The target is the tryptophan synthase alpha chain.

Target sequence: MTRIESTFEILKAQNKKALIPYVMAGDPNPSNFVGLLHDLVKHGADMIEVGLPFSDPMADGPTVALAGERALAAGTSTRDALKMVAEFRQQDTQTPIILMGYLNPVEIIGYDNFVALCEQSGVDGILMVDLPPAEAGSFTQHLTEHSMNEIFLLSPTTLPERREQVLTHCGGYIYYVSLKGVTGSATLDTDDVATQVQAIKAETDLPVCVGFGIRDAASAKAIGAHADGIIVGSALVQNFADIDGNDATAVAHAQQKIMAKMTELREALDSLSVSSNG

Starting binder: GLTREEVLRRLRELLNRKGYDDDVYMALRQDTAGMSVEEMIDFIYEAFERYMQDPEAREELYRLLQ

Predicted structure:
Amino acid sequence: MTRIESTFEILKAQNKKALIPYVMAGDPNPSNFVGLLHDLVKHGADMIEVGLPFSDPMADGPTVALAGERALAAGTSTRDALKMVAEFRQQDTQTPIILMGYLNPVEIIGYDNFVALCEQSGVDGILMVDLPPAEAGSFTQHLTEHSMNEIFLLSPTTLPERREQVLTHCGGYIYYVSLKGVTGSATLDTDDVATQVQAIKAETDLPVCVGFGIRDAASAKAIGAHADGIIVGSALVQNFADIDGNDATAVAHAQQKIMAKMTELREALDSLSVSSNG
Amino acid sequence: GLTREEVLRRLRELLNRKGYDDDVYMALRQDTAGMSVEEMIDFIYEAFERYMQDPEAREELYRLLQ
Repeated sequence: MTRIESTFEILKAQNKKALIPYVMAGDPNPSNFVGLLHDLVKHGADMIEVGLPFSDPMADGPTVALAGERALAAGTSTRDALKMVAEFRQQDTQTPIILMGYLNPVEIIGYDNFVALCEQSGVDGILMVDLPPAEAGSFTQHLTEHSMNEIFLLSPTTLPERREQVLTHCGGYIYYVSLKGVTGSATLDTDDVATQVQAIKAETDLPVCVGFGIRDAASAKAIGAHADGIIVGSALVQNFADIDGNDATAVAHAQQKIMAKMTELREALDSLSVSSNG
Repeated sequence: GLTREEVLRRLRELLNRKGYDDDVYMALRQDTAGMSVEEMIDFIYEAFERYMQDPEAREELYRLLQ
């Protein structure tokens, strides 16, 4: 049982929704990053997705790509990211860490070497954005042997055969992305999410977490009501935009904004479970 | 001839201009992993038309891929 699986069991027993922040390793600088991870946990993260910075400008959407550019400019490599996770593990042995990565850097390291480094560093899951599910079987098996989950995305456009392959290999949780509707809406834009999450849960026992347009308490409540958790990336990492990563005061101020957002989202999600106790 | 790289670049630019979340790009990139460029383009057009219900964005993408 991975830390990811154990965490969802605890959350389910408590009738709580997962809060999963995404941050880019080494953004805005490597020296700040381990402290950032600890602060995220203190402000309500149940697990953390850690992006591996990659020089391909097409790897991520625009907000996350800029986060990667800042991390690369600060000198962060894939191996540096793993060292930072290992440093985090010196004080936190419970909070799951999921890496979001791409095939090219992993192939350069070698798949066997990469999985060994992840295990030694205390990584619990890996999402390989550009790995076709049809080709994932040997990688999935290798991760499972090392007590790690392979995480996949599903969306409304995922073709039936690809969906079946995803559900065969996916562990820990499903990363669901709605392609439909306006981001940040608290109302009817969530009906499709509810329908699609229910359809997924009919085919798997995995928790379903939604990474769609979460910006504030209203969107967190609207989406979180229909899911096992929420994944938040752009709303957090954009706070490092346009600051000097070497200016400790500017970095601390940006981090305070991120933690205020985390507290807002944590409280919103927790409000969903209060009425069930009454 | 467009390459997968060029299609993804133009898709990303369009999604950003239209205000779509970063996760939308990530999902479409993952769903097209392993496809030929022709299959990928057809898939993305269908995604805009059928699932995202944004025919204006589909038409704009068509022009960008010329």

All structures and outcomes below are computed predictions, untested by experiment.

## Variant 1

The swaps are Val24Ile, Tyr25Trp and Asp31Lys in helix 2, plus Met35Tyr just beyond. Val24 touches target Leu179, Tyr25 covers the target's Met58 loop, and Asp31 hydrogen-bonds to target Ser155, Thr157 and Thr158. The variant should bind less avidly than its parent, the starting binder. Trp25 adds backbone hydrogen bonds, but Lys31 retains only target Thr157. Those hydroxyls probably suit a short carboxylate better.

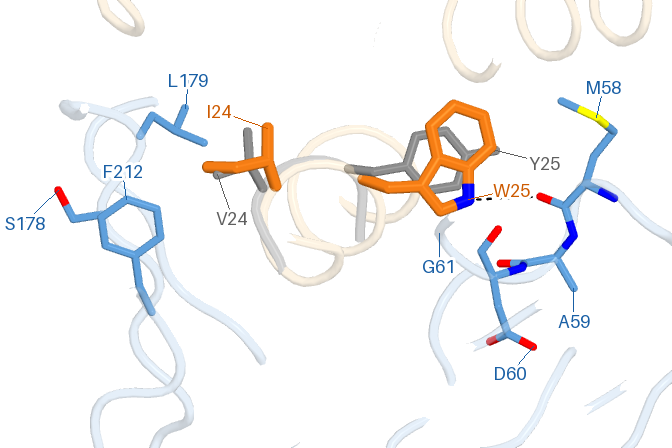
Tyr25Trp and Val24Ile near target Met58 and Leu179, with old side chains gray, new ones orange and target residues blue. Dashes in these pictures mark polar contacts in a single prediction; the discussion ignores those that don't recur across predictions.

## Variant 2

Asp22Glu and Tyr25Phe come with Gln53Lys, away from the interface. Asp22, starting helix 2, hydrogen-bonds to the backbone of target Thr63 and Val64; Tyr25 does so with target Met58. The predicted hit is comparable, and the parent stays. Glu22 preserves its bonds while Phe25 loses its own, suggesting that tyrosine's hydroxyl is dispensable.

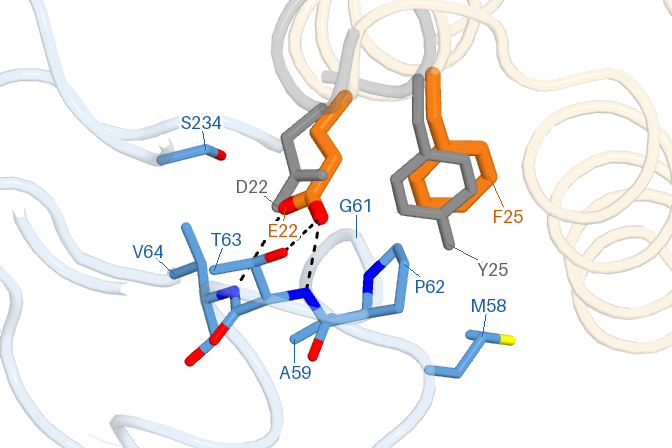
Asp22Glu and Tyr25Phe near target Met58, Thr63 and Val64.

## Variant 3

The swaps are Glu5Lys, Asp22Arg, Arg29Leu and Ala33Glu. Glu5, in helix 1, lies near target Asp56; Asp22 holds the Thr63 backbone; Arg29 and Ala33 meet target Asp130. Together they are predicted to be binding-neutral, and are dropped. Lys5 and Arg22 form salt bridges with target Asp56 and Glu49. However, Leu29 gives up a bridge and Glu33 approaches target Glu135, so gains and losses may cancel.

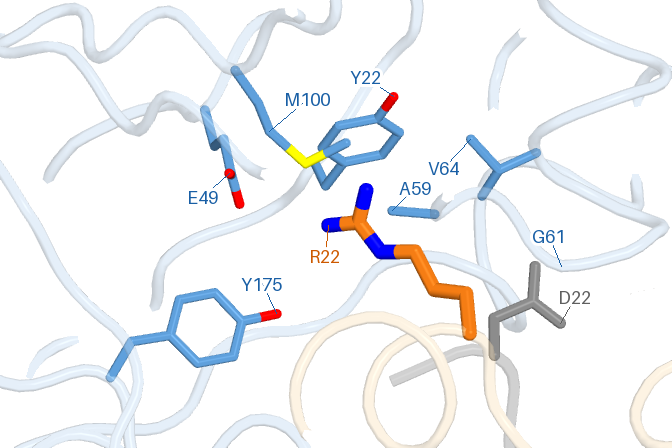
Asp22Arg near target Tyr22, Glu49 and Met100.

## Variant 4

Arg12Met and Lys18Asn alter helix 1, and Arg29His helix 2. Arg12 hydrogen-bonds to the target's Asp60 backbone, Lys18 has no steady partner, and Arg29 pairs with target Asp130. Predicted binding increases, making this the parent. Met12 rests on target Gly61 and Pro62, and His29 on Met58 and Ala59. Packing may compensate for the lost polar bonds, though no swap is isolated.

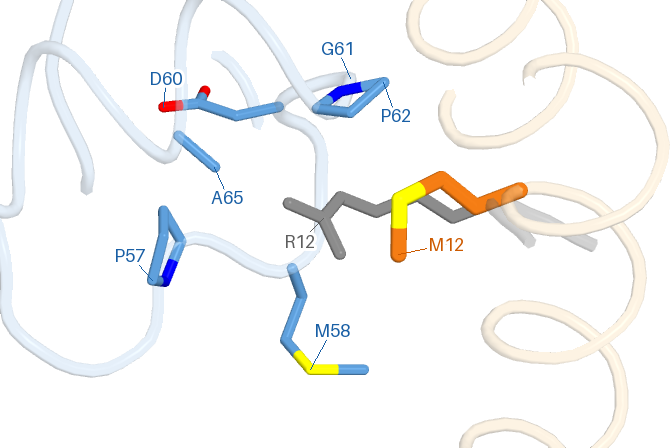
Arg12Met near target Asp60, Gly61 and Pro62.

## Variant 5

Next come Met12Leu, Asn16Ala, Asp21Gln and Asp22Lys. Met12 and Asn16 touch target Pro62, loop residue Asp21 brushes target Phe212, and Asp22 holds the Thr63 backbone. The modelled effect on binding is detrimental. The binder shifts, and Lys22 lacks both aspartate's hydrogen bonds and the salt bridge arginine made, plausibly leaving helix 2 less anchored.

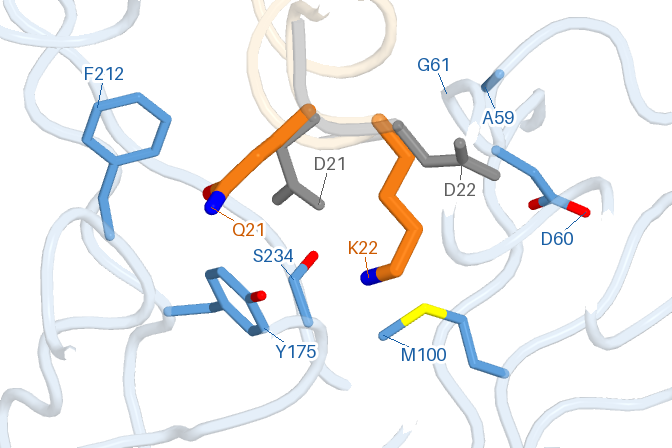
Asp22Lys and Asp21Gln near target Asp60 and Phe212, with the old binder laid onto the new pose.

## Variant 6

Asp21Glu lengthens the residue skimming target Phe212, while Phe43His changes a helix 3 ring lying on target Thr157 and Leu159. This variant should bind less avidly than the parent. Glu21 gains a salt bridge to target Arg215 and His43 keeps both neighbours, although binder Asp23 stops packing against target Tyr175. The contacts offer no clear explanation.

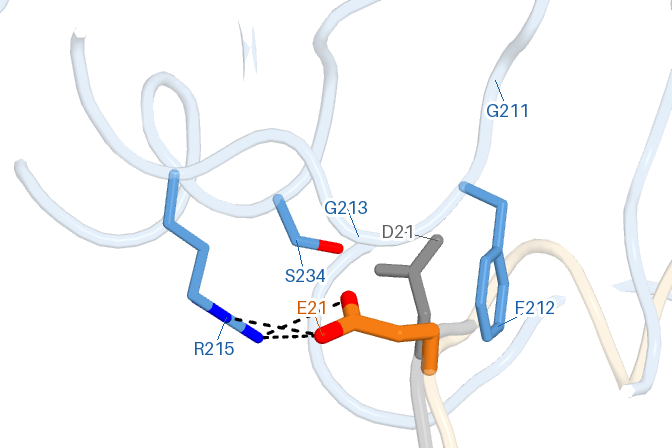
Asp21Glu near target Phe212 and Arg215.

## Variant 7

His29Asn accompanies Phe43Trp, Ala47Asp and Tyr51Ser in helix 3. His29 touches target Met58 and Ala59; the others face the target's Pro156–Leu159 loop. The prediction is a weaker hit. Asn29 loses Met58, and Ser51 leaves Pro156 and Thr157 for target Leu179. Removing both rings probably sacrifices useful packing.

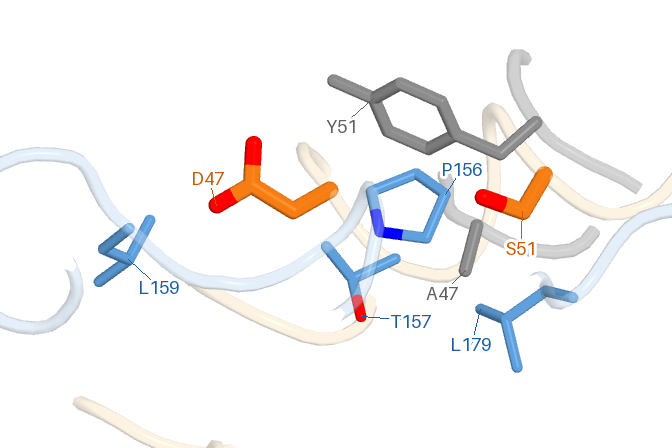
Tyr51Ser and Ala47Asp near target Pro156, Thr157 and Leu179.

## Variant 8

Asp21Glu returns, with Glu59Arg in helix 4. Asp21 grazes target Phe212, and Glu59 has no lasting contact. Applied to the parent, the pair is predicted to disfavor binding. Glu21 again reaches target Arg215, while Arg59 finds no partner. An added salt bridge evidently guarantees nothing, perhaps because water already stabilizes such charges.

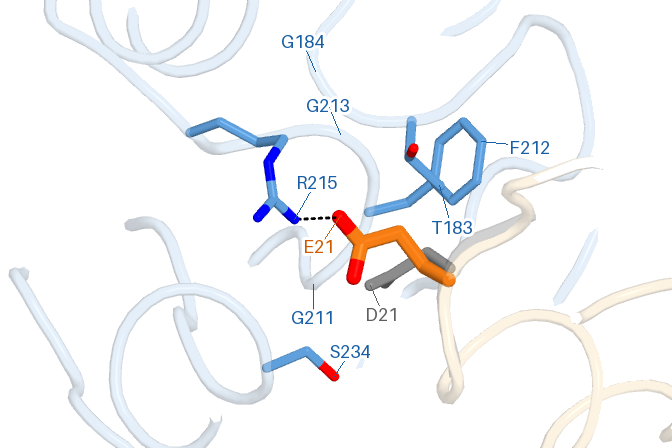
Asp21Glu near target Gly213 and Arg215.

## Variant 9

Met12Arg and Leu14Val both lie in helix 1. Met12 sits on target Gly61 and Pro62, whereas Leu14 is off the interface. Computed binding increases, and both swaps carry forward. Arg12 hydrogen-bonds to the backbone of target Pro57, Met58 and Asp60, whose carbonyls suit its guanidinium. Yet removing this arginine accompanied an earlier gain, so context or Val14 may matter.

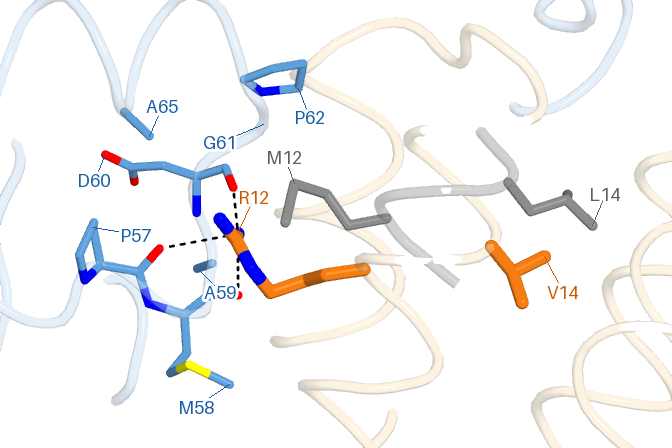
Met12Arg and Leu14Val, with target Pro57, Met58 and Asp60.

## Variant 10

The swaps are Asp22Asn, Leu28Ala, His29Asp and Met35Trp. Asp22 hydrogen-bonds to target Gly61, Thr63 and Val64; His29 contacts target Met58, Ala59 and Asp130; Leu28 and Met35 barely reach the target. The predicted effect on binding is strongly detrimental. Asn22 loses the hydrogen bonds, and Asp29 loses its packing while placing negative charge near Asp130. Either could be costly.

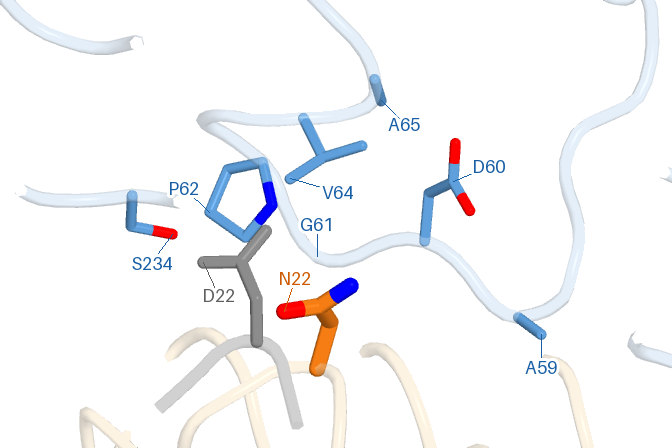
Asp22Asn near target Gly61 and Val64.

## Variant 11

This variant combines Asp21Glu, Asp23Asn, Phe43His and Arg58Leu. Asp21 hydrogen-bonds to target Gly213, and Asp23, in helix 2, to target Tyr175 and Phe212. Phe43 lies on target Thr157; Arg58 makes no steady contact. It should bind more avidly, and becomes the parent. Asn23 keeps Tyr175 and bonds to the target's Gly211 backbone, Glu21 packs against Phe212, and His43 hydrogen-bonds to Thr157. Since Glu21 and His43 previously lost together, a neutral residue 23 may be the difference, though Leu58 and the parent also differ.

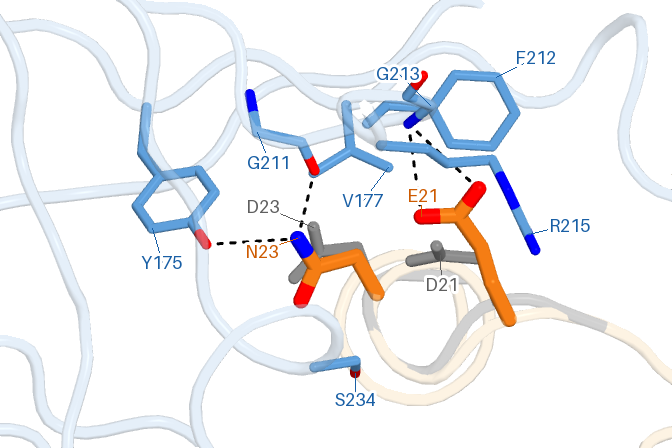
Asp23Asn and Asp21Glu near target Tyr175, Gly211 and Phe212.

## Variant 12

Arg4Tyr, Gln53Gly and Glu59Arg change helix 1, a loop and helix 4, at positions without steady target contact. The predicted hit is comparable, so the parent remains. The new residues find no partners either, which probably explains the indifference.

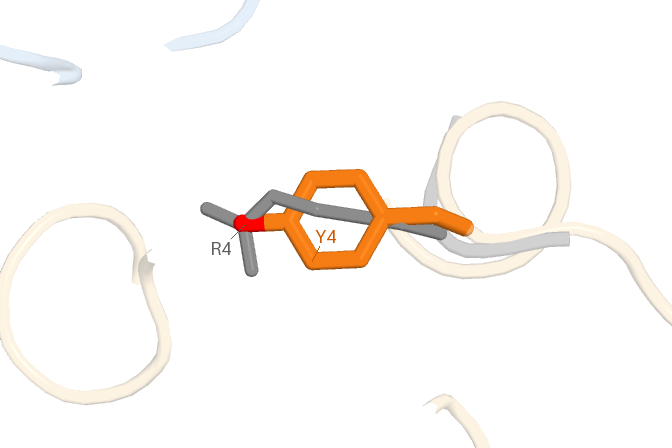
Arg4Tyr, with no target residue close enough to draw.

## Variant 13

The swaps are Glu21Trp, Met26Ile, Gln30Glu and Asp54Leu. Glu21 meets target Phe212, and Asp54 skims target Thr183. From helix 2, Met26 reaches target Met100, Val129, Leu153 and Tyr175, while Gln30 touches Leu153. The combination is predicted to disfavor binding heavily. Of Met26's pocket, Ile26 retains only Leu153, and Glu30 approaches target Asp130. A shorter, branched side chain likely underfills the pocket, with charge repulsion adding to the cost.

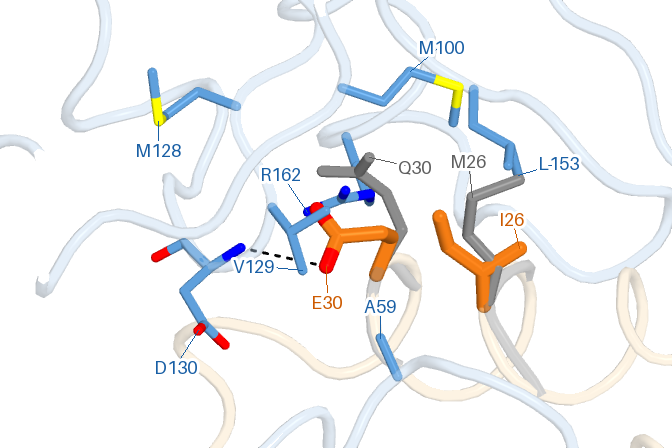
Gln30Glu and Met26Ile near target Met100, Asp130 and Leu153.

## Variant 14

Here the swaps are Tyr20Trp, Asn23Tyr, Thr32Trp and Tyr51Phe. Tyr20 lies on target Val182 and Thr183, Asn23 bonds to target Tyr175 and Gly211, Thr32 grazes target Arg162, and Tyr51 covers target Pro156. Predicted binding drops sharply. Trp20 and Phe51 keep their partners and Trp32 has none, while Tyr23 trades its hydrogen bonds for one to target Gly233. This site probably prefers a small polar group.

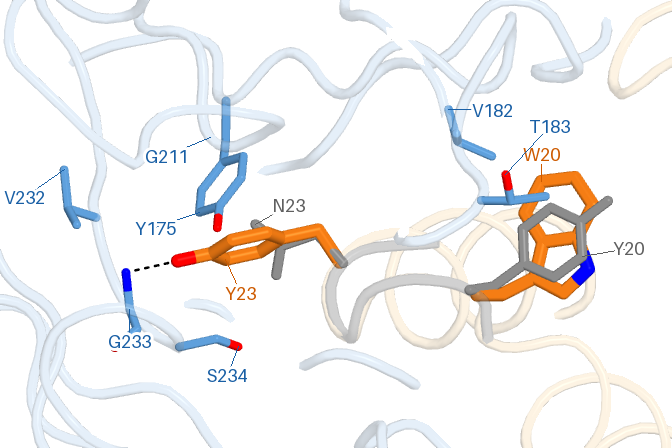
Asn23Tyr and Tyr20Trp near target Tyr175, Val182 and Gly233.

## Variant 15

Glu21Asp, Asn23Asp and His29Arg restore starting residues. Glu21 touches target Phe212, Asn23 bonds to target Tyr175 and Gly211, and His29 to the target's Val129 backbone. The expected effect on binding is unfavorable. Arg29 regains its salt bridge to target Asp130, but Asp21 makes only glancing contact and Asp23 loses the Gly211 bond. Close fit seems to outweigh charge pairing.

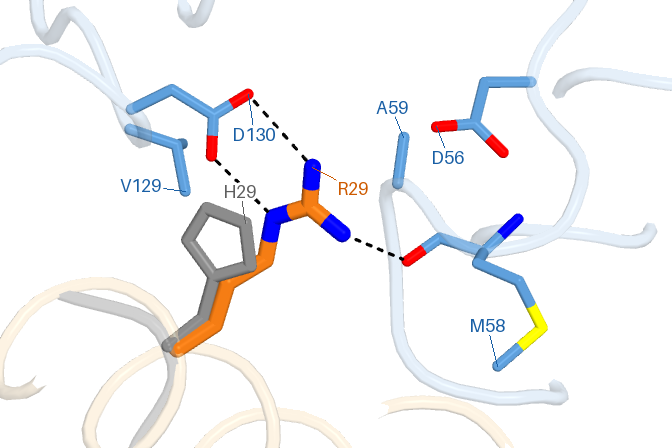
His29Arg near target Met58, Val129 and Asp130.

## Variant 16

Arg12Glu is paired with Glu21Asp. Arg12 grips the backbone around target Met58, and Glu21 contacts target Phe212 and Gly213. This variant should bind less avidly than the parent. Asp21 retains both partners, but Glu12 hardly reaches the loop, and binder Asp22 loses hydrogen bonds. A carboxylate cannot donate to backbone carbonyls, making Glu12 the likelier cause.

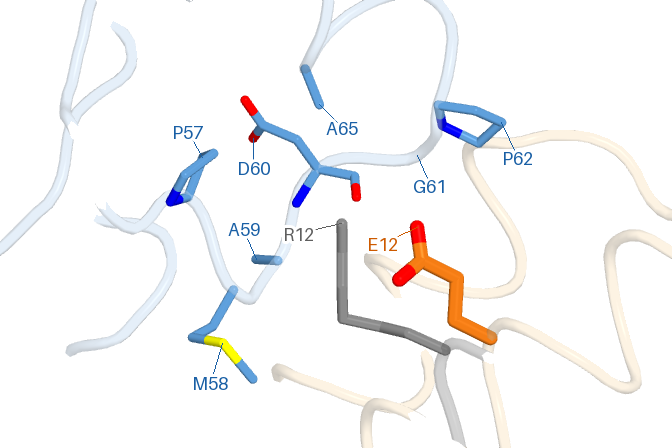
Arg12Glu near target Pro57, Met58 and Asp60.

## Variant 17

The swaps are Glu5Leu, Leu8Lys and Tyr25Trp. In helix 1, Glu5 sits near target Asp56 and Leu8 against target Met58; Tyr25 covers target Asp60, Gly61 and Pro62. The prediction is a weaker hit. Leu5 picks up Met58, Lys8 largely loses it, and Trp25 gains no partners. Lysine may suit methionine poorly, though Trp25 also appeared in an earlier losing variant.

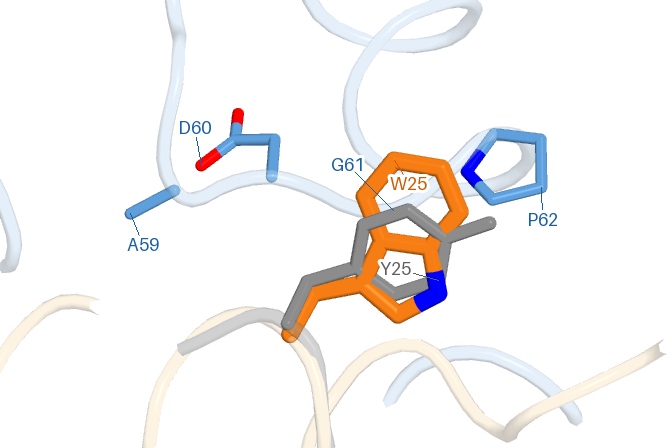
Tyr25Trp near target Asp60, Gly61 and Pro62.

## What the target wants

Variant 11 is the best design, predicted to bind far better than the start, with a confidently modelled interface. It carries Leu14Val, Lys18Asn, Asp21Glu, Asp23Asn, Arg29His, Phe43His and Arg58Leu.

Final binder: GLTREEVLRRLREVLNRNGYEDNVYMALHQDTAGMSVEEMIDHIYEAFERYMQDPEALEELYRLLQ

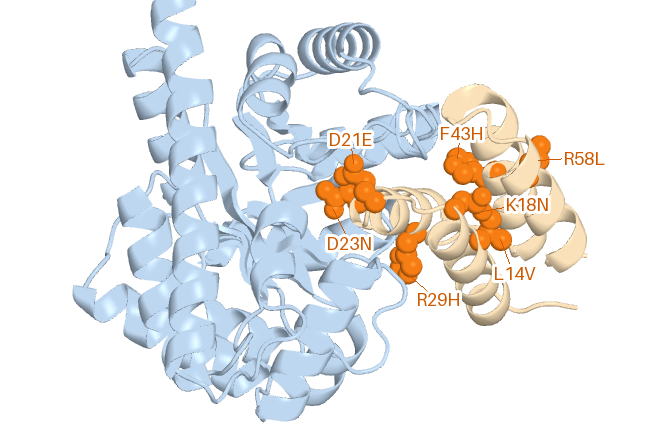
The final complex, with the target pale blue, the binder pale orange and side chains differing from the start as orange spheres.

Helix 2 carries the interface. Although the swaps came in groups, the predictions favor long, flexible Met26 in the target's Met100–Leu153 pocket and small, polar Asn23 beside target Tyr175. They favor carboxylates at binder positions 22 and 31, facing the target's Thr63 backbone and Ser155–Thr158 hydroxyls, although arginine at 22 finds an alternative partner. Neutral His29 and Gln30 suit the surroundings of target Asp130.

Around this core, the predictions favor Leu8 and Arg12 against the target's Met58 loop, and rings at binder positions 43 and 51 over target Thr157. They argue against acids at binder positions 12, 29 and 30, bulk at 23, a shorter branched residue at 26, and lysine at 8, 22 or 31. Added salt bridges are no reliable substitute for packing and well-placed hydrogen bonds.